Scientist: The target is a peptidase M13 C-terminal domain-containing protein from Rhipicephalinae ticks, possibly just one domain of it: MWSSELRKLRVCLQRAYSNITVSEGQSVDGLRCLRTSIMDHVVLRAVHKAFKTAVVTYSPQKERGYQMRDVSLHFPEVPNVSSEQLFFLMYAQSFCEPHEDVADVLQRASWAPIKFRLNRQLADFGSFSDAFRCAPGTPMHPKQRCTA

The starting design is a 94-residue minibinder: SISSGDINLLVILKVLEKSLDSGDVSPASAALIIELVIWLMQFFGDDDDDDDDDDEIFELIVELILKFVNDDDDDDPKDIKKIIKKLIKKLKKK

A model of the two together, with the target as the first chain:
Amino acid sequence: MWSSELRKLRVCLQRAYSNITVSEGQSVDGLRCLRTSIMDHVVLRAVHKAFKTAVVTYSPQKERGYQMRDVSLHFPEVPNVSSEQLFFLMYAQSFCEPHEDVADVLQRASWAPIKFRLNRQLADFGSFSDAFRCAPGTPMHPKQRCTA
Amino acid sequence: SISSGDINLLVILKVLEKSLDSGDVSPASAALIIELVIWLMQFFGDDDDDDDDDDEIFELIVELILKFVNDDDDDDPKDIKKIIKKLIKKLKKK
């Protein structure tokens, strides 16, 4: 028997994606993209946990008081990016698809267009809104989140 | 028939079960969870198979990974082991 948490996650994701209208007459099929949406939820949390474990394990500078943020300069206009923020920026970059054909995705794919797919995952994950201090009630800190 | 991917999953599950018995495997648990995620993506990423057993395996793997990543103090190792044993049984039936 399915756990009540996993059943709630499935229903929440299907509804959230089914409410997306990309353009006139073109909507996301929430049931069709459901398996990939669940995989996205699981992958983000697993990779984030692996990242957190690595940060704790390989932080030998703690006994000397060094700040982890001192090495975060890959963006010239944003010199003070925390390790949590860097994780999410790198995760989001992995979804970059400069030539996505949105109409083809809606017609044939078992996943939602990339920006909705990425935004749903991040909006549902409290560690993201904590890292970027997203105010409650904003799009990336919604009142209702899809969680297990 | 059992594929090489199914054999890898069985090994991962047995190692994870033994790790729960020792009680102190945070870095190893993270690596094993990533292996489960890789297996999940390979098995279901390009699949048009609608077998009901595959759906149950998908759901059990998702539940297993969520138990490890959701840092919930209510998670009893015994409950996690039940999921692992169910998965092993399903895989051996294939």

Where do they meet?

Colleague: Mostly along the target helix running through Arg35, Ile38, Met39, Val42, Val43, Ala46, Lys49 and Thr53, with Trp2, Leu6 and Arg10 alongside. The binder's second and third helices cover this largely hydrophobic surface. All structures and outcomes here are computed rather than measured, with each prediction scored at the interface.

Scientist: The first round makes the binder mutations Phe44Tyr, Val62Ala and Ile65Leu. What happens?

Colleague: Predicted binding is about the same, so the starting design remains the parent, the best so far. Phe44 rests on the target's Arg35, and tyrosine adds hydrogen bonds to Arg35 and Thr36. Leu65 still meets Val42, but the small Ala62 gives up valine's packing against Leu6, Ile38 and Val42. Gains and losses may cancel.

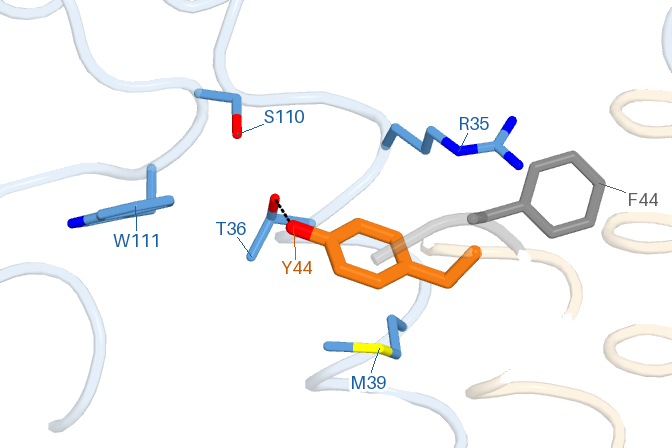
Phe44Tyr near the target's Arg35, Thr36 and Met39, with the old side chain gray, the new one orange and target residues blue. Only one of the repeated predictions is pictured each time, with dashes for its possible hydrogen bonds; the text goes by what most predictions agree on, which may be fewer bonds.

Scientist: What about Leu40Gly with Phe58Glu?

Colleague: That pair is far inferior by the score and is dropped. Leu40 grazes the target's Met39 and Phe58 lies against Arg35, Ile38 and Met39, whereas the mutant cannot be placed with confidence. Putting a charge on that greasy patch is probably costly, and glycine may also destabilize the second helix.

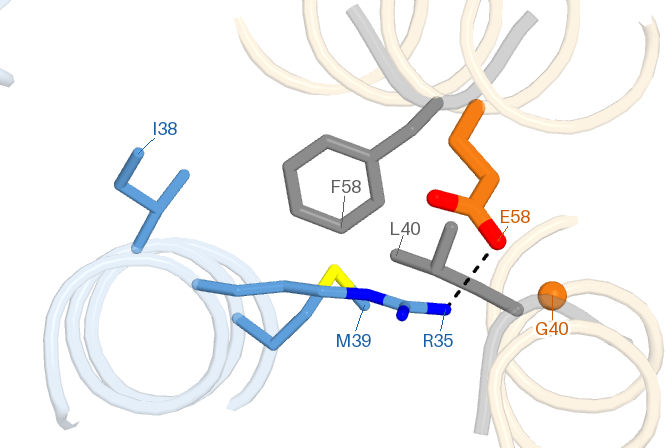
Phe58Glu and Leu40Gly, with the target's Arg35, Ile38 and Met39.

Scientist: And Glu63Leu with Leu64Thr, in the third helix?

Colleague: Predicted binding is stronger, making this the parent. Glu63 only skims the target's Ser3 and Leu6, while leucine settles against Glu5 and Leu6. That plausibly adds hydrophobic contact and removes an acid near an acid. Position 64 has no lasting target contact either way, though its share isn't separated.

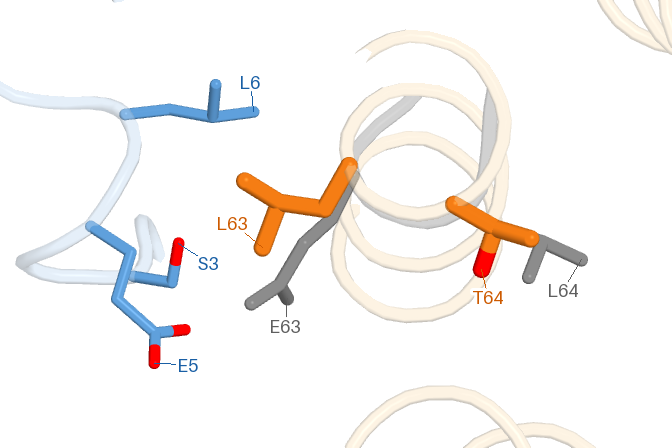
Glu63Leu and Leu64Thr, with the target's Ser3, Glu5 and Leu6.

Scientist: How do Asp46Gly, Asp48Glu and Asp50Leu fare in the loop between those helices?

Colleague: They are superior by the score and carried forward. None of the three aspartates holds the target. Now Gly46 and Phe44 make backbone hydrogen bonds to the target's Arg35, Leu50 leans on it and Glu48 brushes it, although the binder's Asp55 loses its salt bridge there. Glycine's flexibility may help the loop wrap the arginine while leucine covers its hydrocarbon stem.

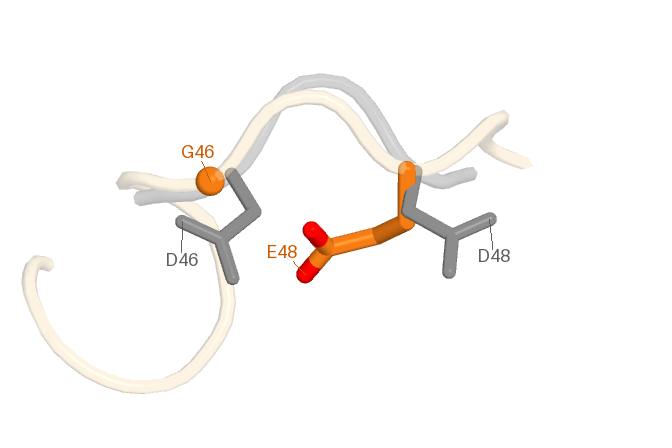
Asp46Gly and Asp48Glu, with no target residue near enough to be drawn.

Scientist: What do Asp71Tyr and Lys82Asn do?

Colleague: The score hardly moves, and the parent stays. Asp71 loses its salt bridge to the target's Lys49, and Lys82, in the fourth helix, loses its contact with Trp2. Neither replacement engages the target, so these interactions seem dispensable.

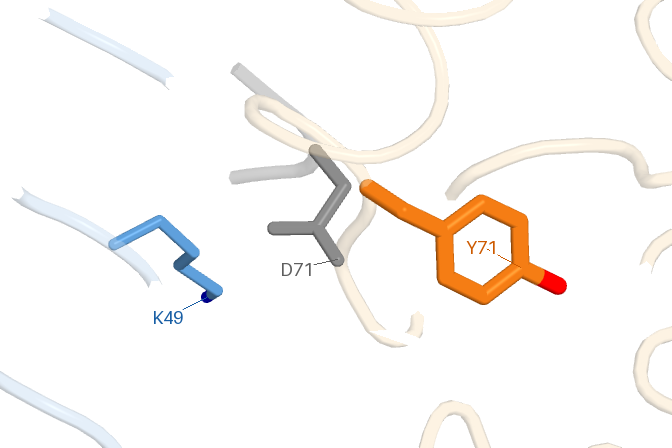
Asp71Tyr beside the target's Lys49.

Scientist: Suppose we take Leu40Lys, Glu59Asp and Leu63Tyr.

Colleague: Predicted binding is much weaker, so they are discarded. Asp59 keeps the salt bridge to the target's Arg10, and Tyr63 meets Trp2 as leucine does. But Lys40 abandons Met39, the binder shifts, and its Ile34 comes away from Ala46, Val47 and Ala50. A charge at position 40 is one suspect, and tyrosine's bulk is another.

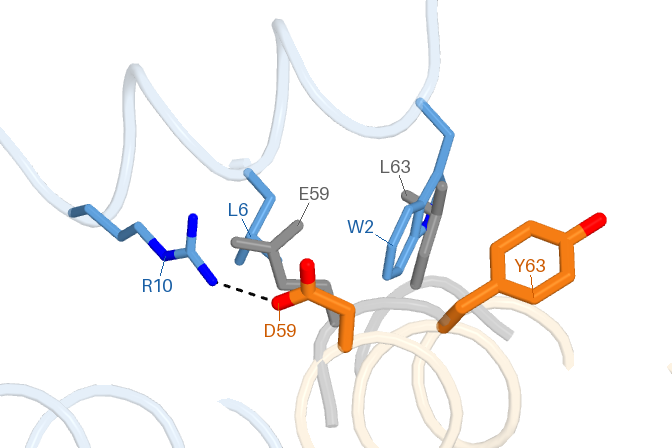
Glu59Asp and Leu63Tyr, with the target's Trp2, Leu6 and Arg10.

Scientist: How about Ala30Asn and Asp47Pro?

Colleague: These give stronger predicted binding and join the parent. Ala30 simply touches the target's Thr53, whereas asparagine's amide hydrogen-bonds to it and the residue also packs against Ala50. Pro47 grazes Arg35, as the aspartate does, and also Ser110. It may stiffen the loop, so either mutation could be responsible.

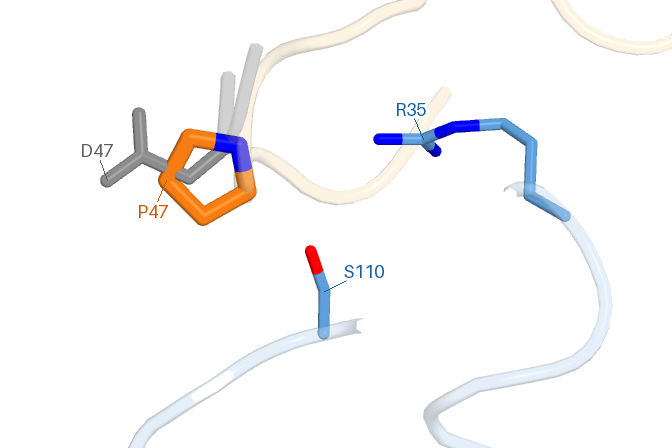
Asp47Pro near the target's Arg35 and Ser110.

Scientist: What comes of Phe44Lys with Lys86Ile?

Colleague: The result is inferior by the score, and neither is kept. Lys44 loses phenylalanine's backbone hydrogen bond to the target's Arg35, plausibly because like charges repel. The binder's Glu48 loses its own backbone bond there, and Leu40 leaves Met39. Ile86 also has less contact with Trp2 than lysine has.

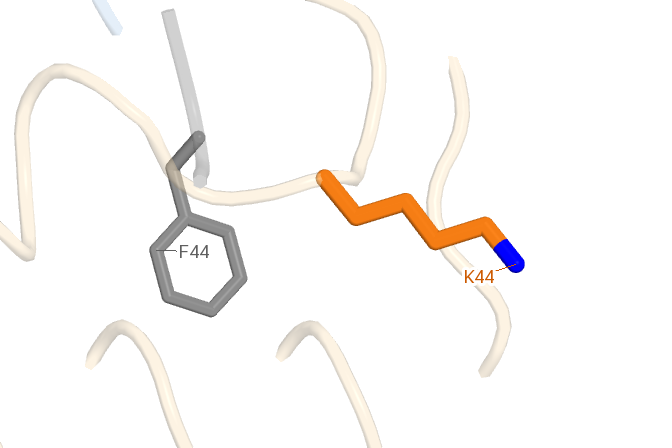
Phe44Lys, with the old binder overlaid on the new pose and no target residue close enough to show.

Scientist: And Leu50Glu with Phe58Asp?

Colleague: Predicted binding becomes far weaker, leaving the parent in place. Glu50 gives up leucine's hold on the target's Arg35, and Asp58 trades the ring's packing on Arg35, Ile38 and Met39 for a salt bridge to Arg35. The binder's Glu48 and Asp55 pair with that arginine too. Apparently, charge pairing cannot replace the hydrophobic cover.

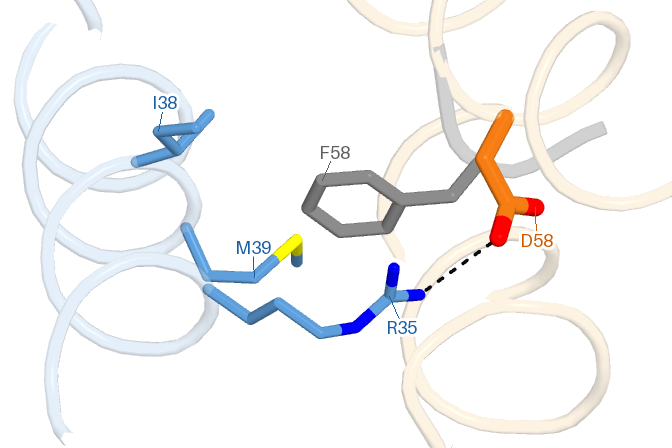
Phe58Asp, with the target's Arg35, Ile38 and Met39.

Scientist: What if Pro47Asp restores the aspartate, alongside Val69Gln?

Colleague: That design is inferior by the score and set aside. Asp47 goes beyond proline's light touch, hydrogen-bonding to the target's Ser110 and meeting Trp111. Val69 packs against Arg45, Ala46 and Lys49, while glutamine packs against the first two and makes backbone hydrogen bonds with Val42 and Lys49. The added contacts don't explain the decline. A looser loop might, since the binder's Glu48 loses its backbone bond to Arg35, as might the cost of burying an amide.

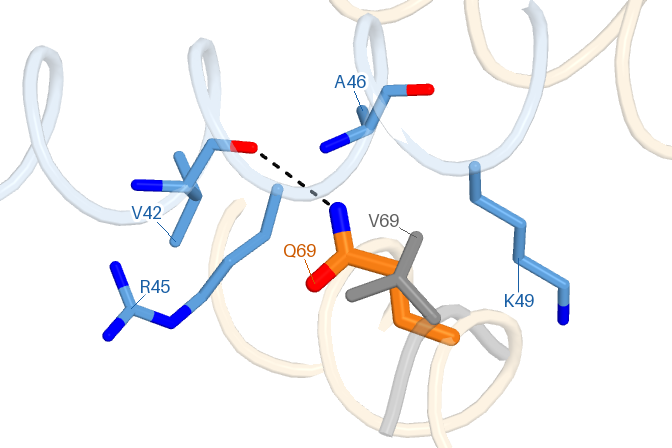
Val69Gln among the target's Val42, Arg45, Ala46 and Lys49.

Scientist: Where do Leu40Lys, Glu56Gln and Leu63Tyr lead?

Colleague: To much weaker predicted binding, so the parent stands. In the parent, Leu40 meets the target's Met39, Glu56 skims Trp2, and Leu63 covers Trp2, Glu5 and Leu6. The mutant has no reliable placement to compare. Lys40 and Tyr63 have now fared badly together twice, which implicates the pair without telling them apart.

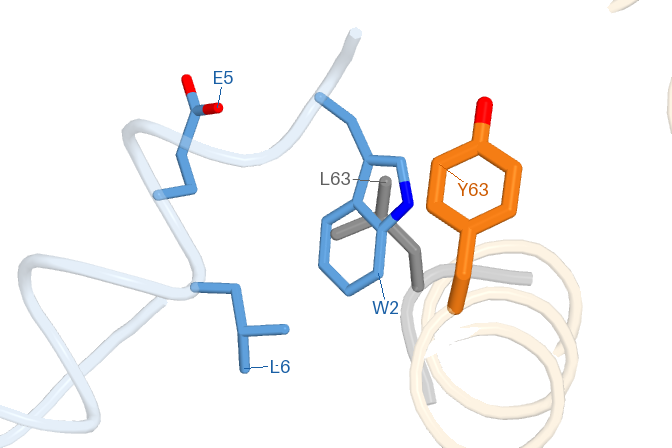
Leu63Tyr, with the target's Trp2, Glu5 and Leu6.

Scientist: What about Met41Val and Asn70Gln?

Colleague: Predicted binding is essentially unchanged, and they aren't adopted. Met41 rests on the target's Val43, while the shorter valine only brushes Met39 and Val43. Position 70 stays in faint contact with Arg45 and Ala148, adding a touch of His41. Both positions appear to allow some latitude.

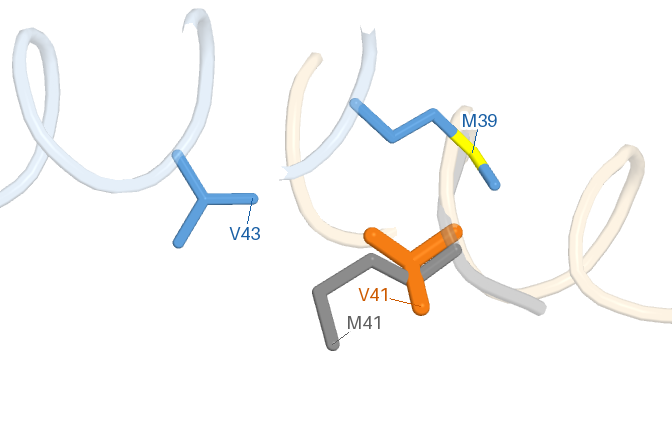
Met41Val beside the target's Met39 and Val43.

Scientist: How does Leu40Arg with Ile65Val do?

Colleague: It is far inferior by the score and is left behind. Val65 still meets the target's Val42, but Arg40 loses Met39. The binder's Phe44, Gly46 and Glu48 all lose their backbone hydrogen bonds to Arg35, though Asp55 regains its salt bridge. Since the change at 65 is mild, a positive charge at 40 looks the likelier cause, this time without Tyr63.

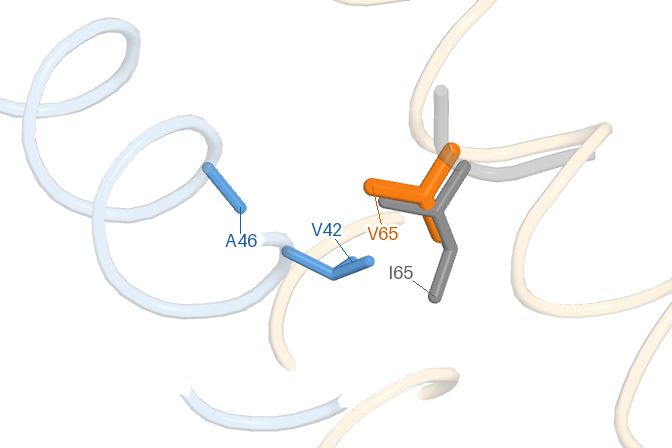
Ile65Val, with the target's Val42 and Ala46.

Scientist: And Leu50Phe with Lys86Ile?

Colleague: The score is about level, so we keep the parent. Phenylalanine lies against the target's Arg35 as leucine does, suggesting that either hydrophobic side chain serves. Ile86 loses Trp2 at no evident cost, which points toward Lys44 as the trouble in the earlier round containing Lys86Ile.

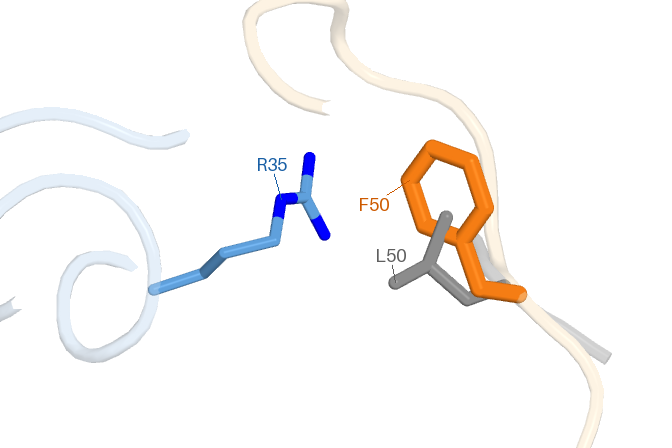
Leu50Phe beside the target's Arg35.

Scientist: What happens with Leu40Met and Asp49Pro?

Colleague: Predicted binding is stronger, and both enter the parent. Leu40 packs against the target's Met39, while the longer, flexible methionine reaches Val42 too. Pro49 grazes Arg35, where aspartate has no stable contact, and may steady the loop. Their contributions can't be separated.

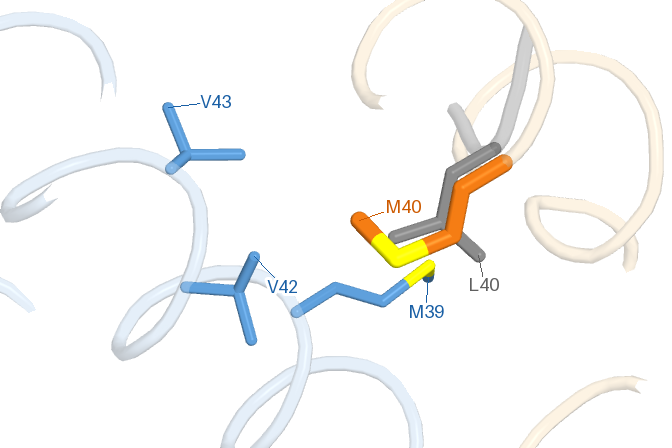
Leu40Met, with the target's Met39, Val42 and Val43.

Scientist: Which design is best overall?

Colleague: That one, which is far superior to the start by the score and has a confidently predicted interface. It carries Ala30Asn, Leu40Met, Asp46Gly, Asp47Pro, Asp48Glu, Asp49Pro, Asp50Leu, Glu63Leu and Leu64Thr: SISSGDINLLVILKVLEKSLDSGDVSPASNALIIELVIWMMQFFGGPEPLDDDDDEIFELIVLTILKFVNDDDDDDPKDIKKIIKKLIKKLKKK

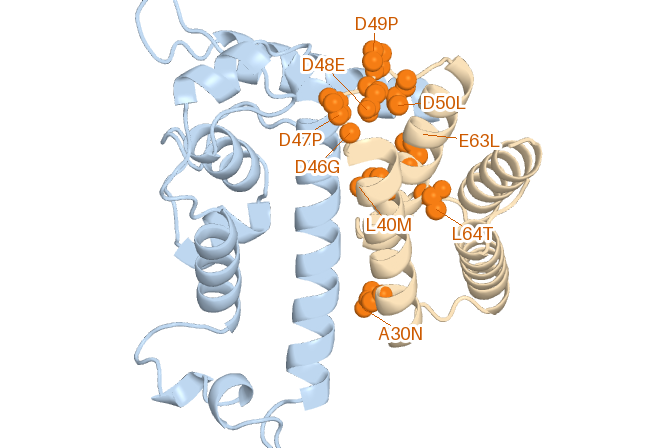
The final complex, with the target pale blue, the binder pale orange and side chains that differ from the start as orange spheres.

Scientist: So what does this target want from a binder?

Colleague: The predictions favor hydrophobic cover along its helix from Ile38 to Ala50. On the binder, that means phenylalanine at 58, methionine or leucine at 40, and nonpolar side chains at 34, 62, 65, 66 and 69, with leucine at 63 facing the target's Trp2.

Around the target's Arg35, they favor backbone hydrogen bonds from a loop containing glycine and prolines, an aromatic residue at binder position 44, and leucine or phenylalanine at 50. At the edges, the binder's Asn30 hydrogen-bonds to Thr53 and its Glu59 pairs with Arg10, while the salt bridge to Lys49 seems optional.

They disfavor designs with positive charges at binder positions 40 or 44, glycine at 40, or acids at 50 or 58, and give reason for caution with Tyr63 and Gln69. Mutations always came in groups, so each assignment is an inference, but trading hydrophobic packing for charge repeatedly goes with weaker predicted binding.